# PE domain-containing protein (*Mycobacterium* sp. MFM001): minibinder interface notes

Target, PE domain-containing protein: MAISTGQVSVGTTPTKLFTSGPAPISRALVYSSVAAFIGGSAVTSTTGLPIPATTLVEVPLTGAEDDAVYAVVGSGTATVSYFFVA
Starting design: SSSSEEEMERLLSELFDKVSKEIGEEIRERLAKKGPSPETADELAKLVNKKMQKYAEEYEEKMAEAEE

Structure prediction before any mutation:
Amino acid sequence: MAISTGQVSVGTTPTKLFTSGPAPISRALVYSSVAAFIGGSAVTSTTGLPIPATTLVEVPLTGAEDDAVYAVVGSGTATVSYFFVA
Amino acid sequence: SSSSEEEMERLLSELFDKVSKEIGEEIRERLAKKGPSPETADELAKLVNKKMQKYAEEYEEKMAEAEE
């Protein structure tokens, strides 16, 4: 297992935060500078899992081989930091 | 049992919980001192990323040393 970290600028269009390779992601943490919404590639601010501003949250994962997590904000941009194990 | 593989999973789980707890505490401390302004929120995102990188590097160094 390995650890991956990064930072992504997220706007009003769904933005991929991270994806695993062939191995499923075990656990993941996300921080966002403003309120954001987490989901799949079609995530919206009304369908996504809310991540409150300035909050570190462990995101729920499906365990699928190609876990891809996307984020979107309602307006403006967020700086999103992530940490995951896979 | 394959103790090496199980120990690595336990170490990773403990690291994950430690990272979550320690970064959460840092966030709370910074917000208490500076308030929840957009500037503080952006500075926190950078700080959080740097701490996450540090924990990841420390883990990889420990694994490399254990392999030798």
């Amino acid at each position: 297992m390995a650890i991956s970290t990064g930072q992504v600028s997220v706007g009003t269009t769904p933005t991929k935060l991270f994806t695993s390779g062939p191995a499923p992601i075990s656990r993941a943490l996300v921080y966002s500078s403003v309120a954001a919404f987490i989901g799949g590639s079609a995530v919206t601010s009304t369908t996504g899992l809310p991540i409150p501003a300035t909050t570190l949250v462990e995101v729920p994962l499906t365990g699928a081989e190609d876990d891809a997590v996307y984020a979107v904000v309602g307006s403006g941009t967020a700086t999103v930091s992530y940490f995951f194990v896979a | 049992s394959s103790s090496s593989e199980e120990e690595m999973e336990r170490l990773l789980s403990e690291l994950f919980d430690k990272v979550s707890k320690e970064i959460g505490e840092e966030i709370r401390e910074r917000l208490a001192k500076k308030g929840p302004s957009p500037e503080t929120a952006d500075e926190l995102a950078k700080l959080v990323n740097k701490k996450m990188q540090k924990y990841a590097e420390e883990y990889e160094e420990k694994m490399a040393e254990a392999e030798e």

Structures and outcomes alike were computed, not measured: each change in binding reflects how a structure prediction model scored that variant's interface.

## Phenylalanine 16 and the strand face

The first variant combined three substitutions in the binder: leucine 15 to serine, phenylalanine 16 to leucine and alanine 56 to leucine. It was predicted to bind far worse than the starting design, which remained the running best. Phe16, on the first helix, had covered the target's Arg27, Ala28, Leu29, Glu58, Phe83 and Val85; Leu16 kept only Arg27, Leu29 and Phe83. Ser15 lost a light touch on the target's Ile3, while Leu56, on the second helix, still met Ile3. The smaller, non-aromatic side chain at 16 probably left part of the surface uncovered, though the three changes were not separated.

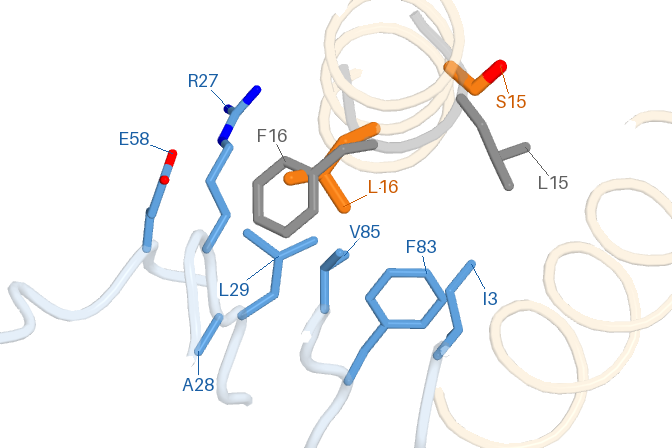
Close-up of phenylalanine 16 to leucine and leucine 15 to serine, with old side chains gray, new ones orange and the target's Ile3, Arg27, Ala28, Leu29, Glu58, Phe83 and Val85 blue. Each close-up shows one of several predicted models, with close polar atoms joined by dashes; the text counts only contacts that most of the models share.

The next variant carried leucine 15 to tryptophan, aspartate 42 to asparagine and glutamine 53 to asparagine. By the score it was level with the running best, which was kept. Trp15 rested on the target's Ile3 and Phe83, where leucine had only grazed Ile3. Asn42 lost the hydrogen bond Asp42 had made to the target's Thr79, and residue 53 stayed at the edge of Thr5. The added aromatic contact may have offset the lost polar one.

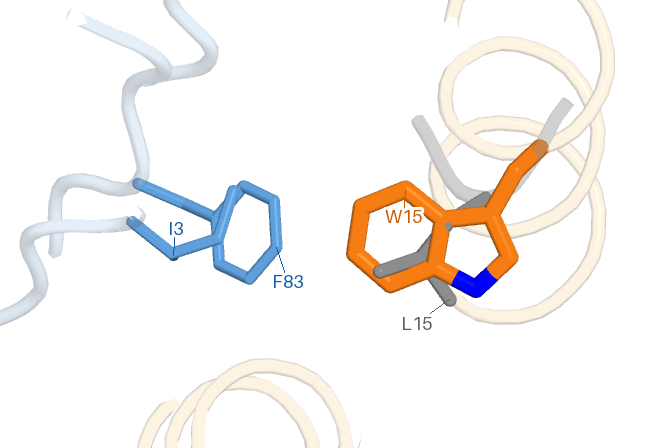
Close-up of leucine 15 to tryptophan beside the target's Ile3 and Phe83.

Phenylalanine 16 to tryptophan was then tried with alanine 41 to tyrosine and glutamine 53 to glutamate. The modelled interface deteriorated greatly, and the starting design stayed in place. Trp16 kept most of phenylalanine's contacts, losing Val85 but adding a hydrogen bond to the target's Glu58. Tyr41 kept its backbone hydrogen bond to the target's Tyr31 and reached Thr54. Elsewhere, the binder's Asp17 lost its salt bridge with the target's Arg27, and Leu31 came away from Thr54. The contacts at the substituted positions do not explain so large a drop.

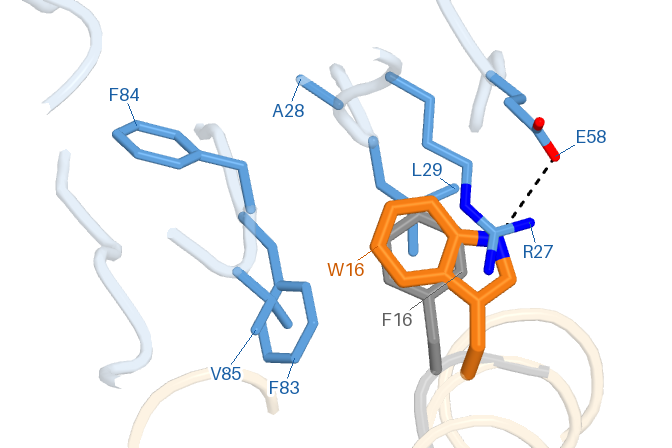
Close-up of phenylalanine 16 to tryptophan among the target's Arg27, Ala28, Leu29, Glu58, Phe83, Phe84 and Val85.

## The Tyr31, Thr54 and Leu56 patch

Isoleucine 23 to methionine, leucine 44 to phenylalanine and alanine 56 to leucine made up the next variant. It was far inferior by the score, so nothing was carried forward. In the running best, Ile23 sat against the target's Leu56, Leu44 against Tyr31 and Ala56 against Ile3. The model could not place this variant reliably, so there are no new contacts to compare and no single substitution can be blamed.

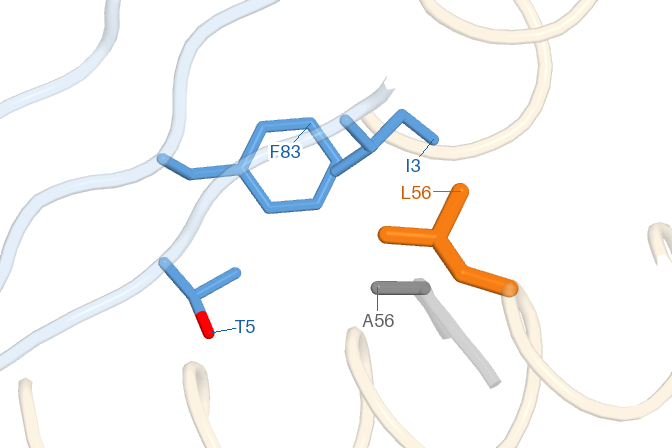
Close-up of alanine 56 to leucine, with the variant laid onto the earlier design's pose near the target's Ile3, Thr5 and Phe83.

Another variant brought leucine 31 to glutamate, lysine 46 to threonine and tyrosine 59 to glutamine. It was expected to reduce affinity severely, and the running best was unchanged. Leu31 had lain against the target's Thr54; Glu31 only brushed it. Thr46 gained a hydrogen bond to the target's Gln7, and Gln59 stayed on Ile3. Backbone hydrogen bonds from the binder's Ala41 to Tyr31 and Ala45 to Gln7 disappeared. A charged side chain probably suits position 31 less well than a hydrophobic one.

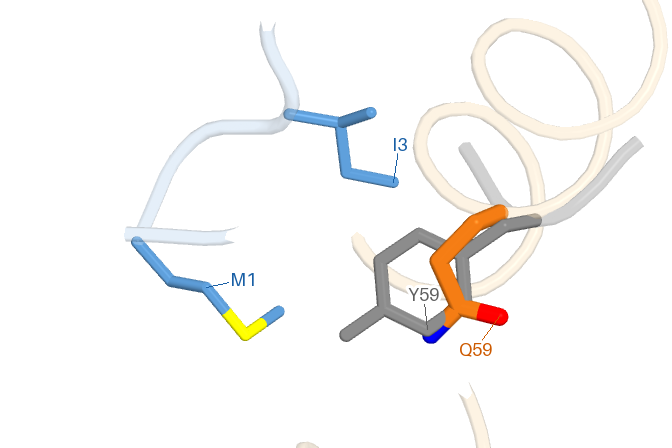
Close-up of tyrosine 59 to glutamine near the target's Met1 and Ile3.

Leucine 31 to glutamate returned, now with valine 48 to tyrosine and asparagine 49 to leucine. Binding was again predicted to be much worse, and the starting design held its place. Before the change, Val48 lay against the target's Tyr31, while Asn49 lightly met Gly6, Gln7 and Ser81. The variant gave no dependable pose. The charge at 31 may have contributed, as before, but the effects of 48 and 49 remain hidden.

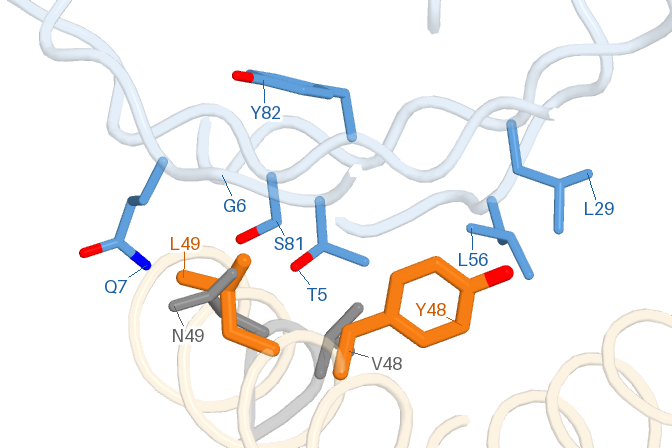
Close-up of asparagine 49 to leucine and valine 48 to tyrosine, laid onto the earlier design's pose near the target's Thr5, Gly6, Gln7, Leu29, Leu56, Ser81 and Tyr82.

## The Met1 and Ile3 end

Here the substitutions were glutamate 9 to arginine, leucine 12 to lysine and valine 19 to isoleucine. The variant was predicted to bind worse, and it was set aside. Arg9 lost Glu9's contact with the target's Met1; Lys12 also left Met1 but stayed on Val85. Ile19 kept Phe83 and added Leu29. The binder's Ala45 lost its backbone hydrogen bond to Ser81, and Met52 moved off Thr5. These scattered losses may have mattered, but the contacts do not settle the cause.

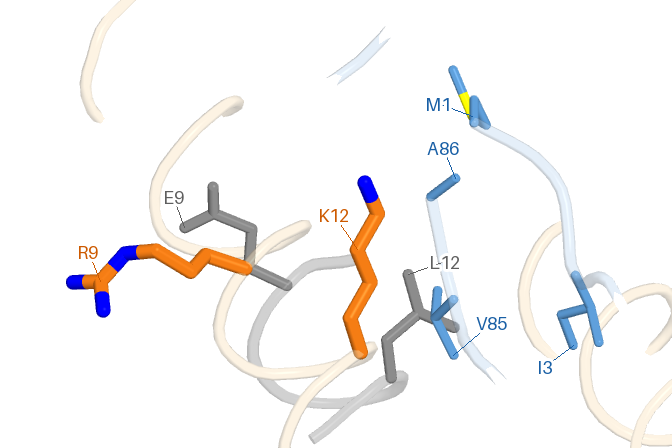
Close-up of leucine 12 to lysine and glutamate 9 to arginine near the target's Met1, Ile3, Val85 and Ala86.

Four substitutions followed: glutamate 9 to aspartate, alanine 45 to isoleucine, tyrosine 55 to glutamine and tyrosine 59 to leucine. The modelled interface was far poorer, leaving the running best as it was. Asp9 no longer met Met1, Gln55 still skimmed Phe83, and Leu59 stayed on Ile3. Ile45 kept the target's Tyr31 and Thr79 but lost the backbone hydrogen bonds Ala45 had made to Gln7 and Ser81. The larger side chain probably disturbed a close fit there.

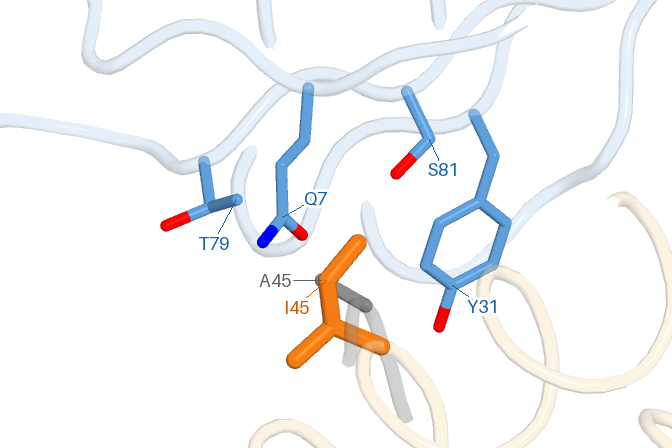
Close-up of alanine 45 to isoleucine beside the target's Gln7, Tyr31, Thr79 and Ser81.

Leucine 12 to tyrosine, valine 19 to leucine and tyrosine 59 to tryptophan came next. The score barely moved, and the starting design was retained. Tyr12 exchanged Met1 for Ile3 while keeping Val85, and Leu19 added Leu29 to Phe83. Trp59 touched Met1 as well as Ile3, its side chain bonding to Met1's backbone. Against this, the binder's Phe16 lost Phe83 and Leu31 lost Thr54, so gains and losses may have balanced.

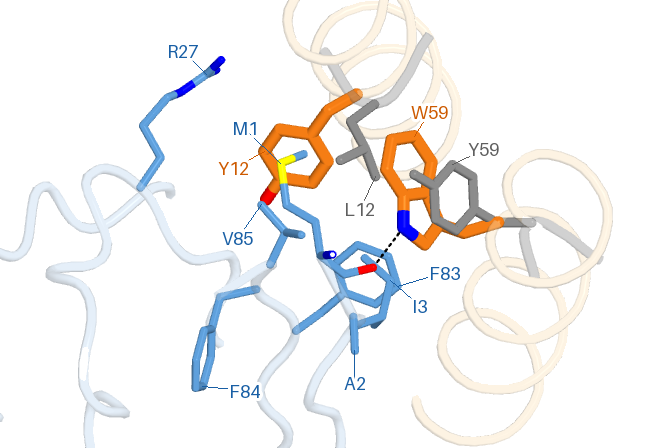
Close-up of leucine 12 to tyrosine and tyrosine 59 to tryptophan near the target's Met1, Ala2, Ile3, Arg27, Phe83, Phe84 and Val85.

## Arg27, Ser33 and the Gly6–Gln7 stretch

The next variant had serine 13 to aspartate, glycine 24 to leucine, alanine 41 to asparagine and asparagine 49 to threonine. It was inferior by the score and was not carried forward. Asp13 formed a salt bridge with the target's Arg27, but Asp17 lost its own. Leu24 settled on Leu56, Asn41 added a side-chain hydrogen bond to Ser33's backbone, and Thr49 bonded to Gln7 and Ser81. Ser20 lost Leu29. The contacts, mostly gains at the substituted sites, do not explain the decline.

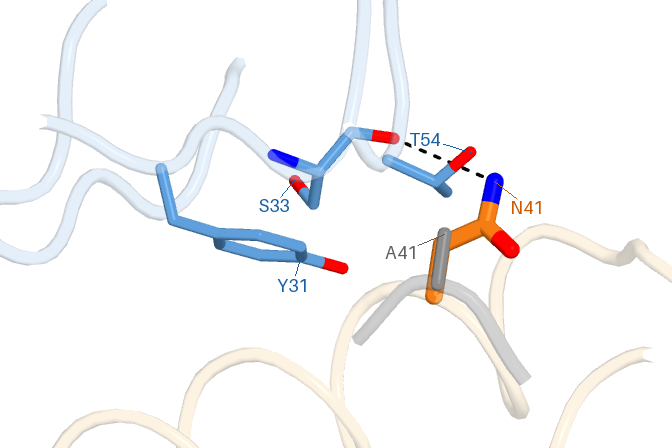
Close-up of alanine 41 to asparagine beside the target's Tyr31, Ser33 and Thr54.

Serine 20 to threonine, leucine 31 to isoleucine, glutamine 53 to serine and alanine 56 to methionine were tested together. Affinity was expected to fall, and the running best stood. Thr20 merely grazed the target's Leu29, which Ser20 had held more firmly. Ile31 kept Thr54, Ser53 remained marginal, and Met56 added Thr5 to Ile3. The binder's Met52, however, lost Thr5 and Ser81. Weaker contacts at 20 and 52 may have outweighed the gain at 56.

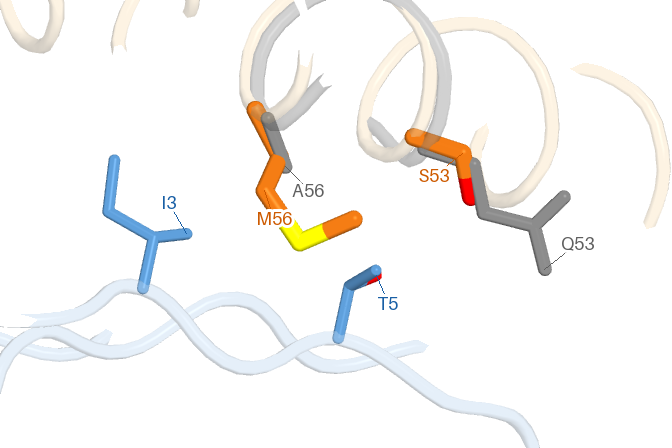
Close-up of alanine 56 to methionine and glutamine 53 to serine near the target's Ile3 and Thr5.

Serine 4 to lysine, serine 20 to glutamine and asparagine 49 to leucine formed the next variant. The modelled interface improved, and all three substitutions passed into a new running best. Lys4, like Ser4, had no lasting contact, and Gln20 stayed on Leu29. Leu49 lay against the target's Thr5, Gly6 and Gln7, which Asn49 had met lightly at most. Its hydrophobic side chain probably covered this stretch better, although Asp17's salt bridge with Arg27 was lost and the substitutions were not isolated.

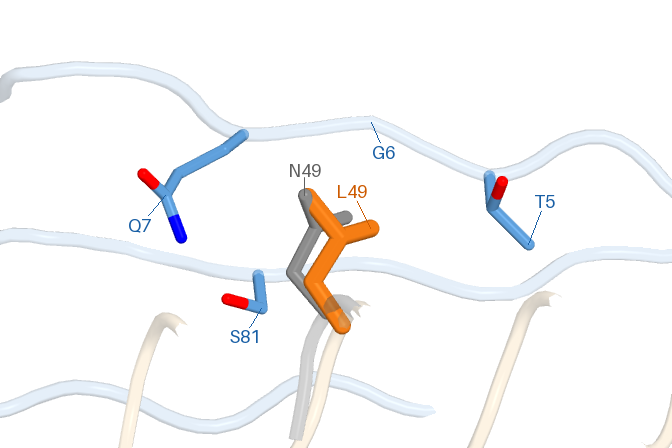
Close-up of asparagine 49 to leucine against the target's Thr5, Gly6, Gln7 and Ser81.

On that background came methionine 8 to leucine, leucine 12 to glutamate, leucine 15 to alanine and lysine 46 to aspartate. The variant was predicted to bind better and became the running best. Leu8 took up a contact with the target's Met1 as Glu12 gave one up, keeping Val85. Ala15 only skimmed Phe83. Asp46 gained a hydrogen bond to Gln7, and the binder's Glu60 bonded to Ile3's backbone. These polar contacts may have helped, but credit cannot be divided.

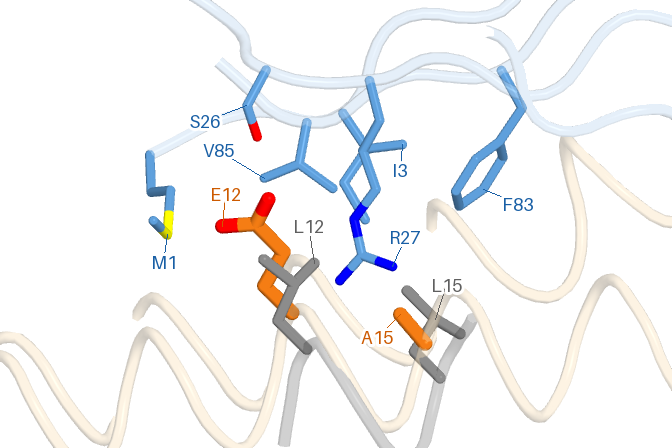
Close-up of leucine 12 to glutamate and leucine 15 to alanine near the target's Met1, Ile3, Ser26, Arg27, Phe83 and Val85.

## The closely fitted second helix

Leucine 8 to tyrosine, isoleucine 27 to alanine, alanine 45 to serine and alanine 56 to isoleucine were then combined. Predicted binding was far worse, and the running best did not change. Leu8 had met the target's Met1, Ile27 Tyr31, and Ala56 Ile3; Ala45 had touched Tyr31 and Thr79 while its backbone bonded to Gln7 and Ser81. With no trustworthy pose for the variant, the cause stays open.

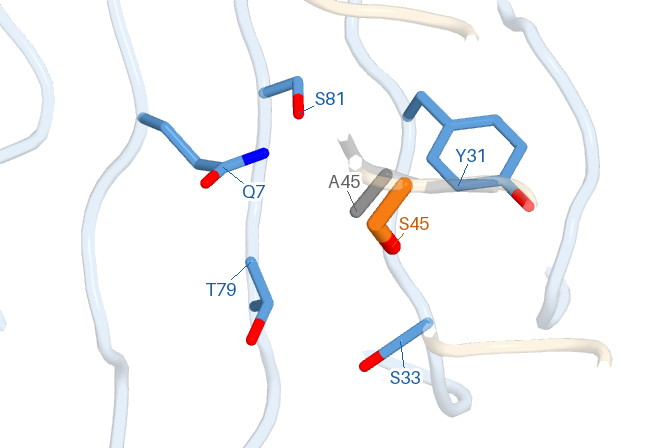
Close-up of alanine 45 to serine beside the target's Gln7, Tyr31, Ser33, Thr79 and Ser81.

Glutamate 12 to glutamine, valine 19 to isoleucine and alanine 41 to arginine followed. The score dropped heavily, so the running best was kept. Gln12 and Ile19 held their predecessors' contacts. Arg41 lost the backbone hydrogen bond to the target's Tyr31 and the contact with Ser33, turning to Thr54 instead. Nearby, the binder's Leu44 and Ala45 came off Tyr31. The long, charged arginine probably fitted poorly where alanine had sat close.

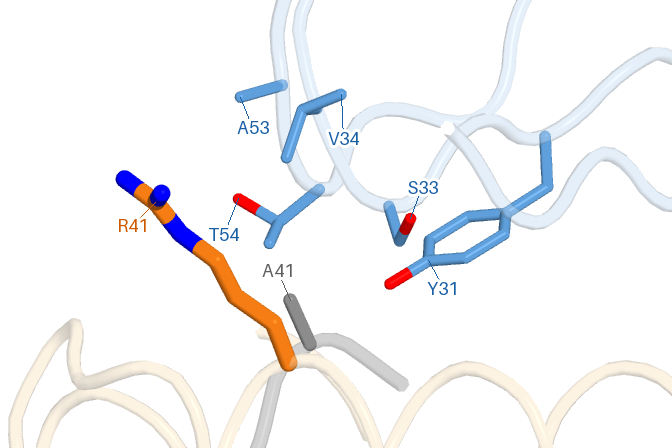
Close-up of alanine 41 to arginine near the target's Tyr31, Ser33, Val34, Ala53 and Thr54.

Valine 19 to isoleucine appeared again, with isoleucine 23 to alanine and aspartate 42 to lysine. This variant was superior by the score and replaced the running best. Ile19 kept Leu29 and Phe83, Ala23 only skimmed the target's Leu56, and Lys42 gave up Asp42's hydrogen bonds to Ser33 and Thr79. Meanwhile, Glu12 formed a salt bridge with the target's Arg27 and Ser13 a hydrogen bond to it. These new polar links may have outweighed the losses.

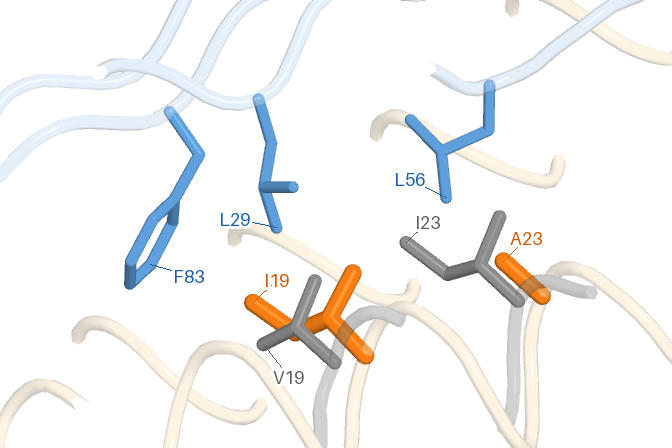
Close-up of valine 19 to isoleucine and isoleucine 23 to alanine near the target's Leu29, Leu56 and Phe83.

That variant was the overall best, with a predicted interface far better than the starting design's.

Overall best design: SSSKEEELERLESEAFDKIQKEAGEEIRERLAKKGPSPETAKELADLVLKKMQKYAEEYEEKMAEAEE

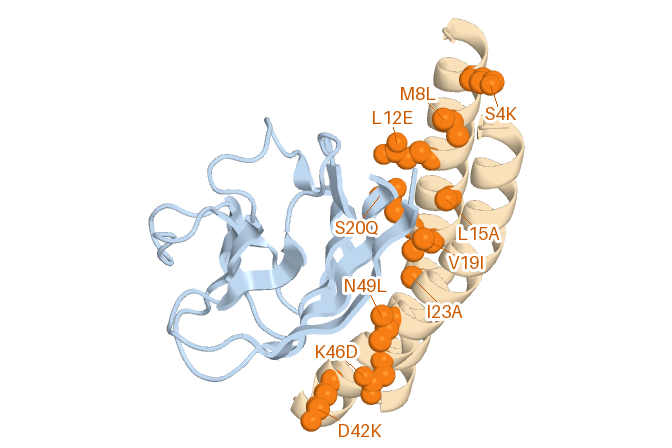
The whole final complex, with the target pale blue, the binder pale orange and the side chains that differ from the start shown as orange spheres.

## What this target wants from a binder

The predictions favor a hydrophobic first helix centred on Phe16, against the target's Arg27, Leu29 and Phe83. Both replacements at 16 came with large losses, though always in company. Isoleucine at 19 suits Leu29 and Phe83, but it also appeared in weaker variants. Position 31 favors leucine against Thr54; glutamate there twice accompanied a steep drop.

On the second helix, Ala41 and Ala45 sit close to Tyr31, and every replacement tried at either, large or small, came in a variant predicted to be worse. The same held for larger residues at 56, near Ile3. Leucine at 49 seems to suit Gly6 and Gln7, with aspartate at 46 bonding to Gln7.

At the edges, polar side chains appear useful: Glu12 and Ser13 for Arg27, and Glu60 for the backbone of Ile3, with Leu8 covering Met1. Asp42's hydrogen bonds seem dispensable. The main things to avoid are a charge at 31 and added bulk at 41, 45 or 56, with the caution that no substitution was tested alone.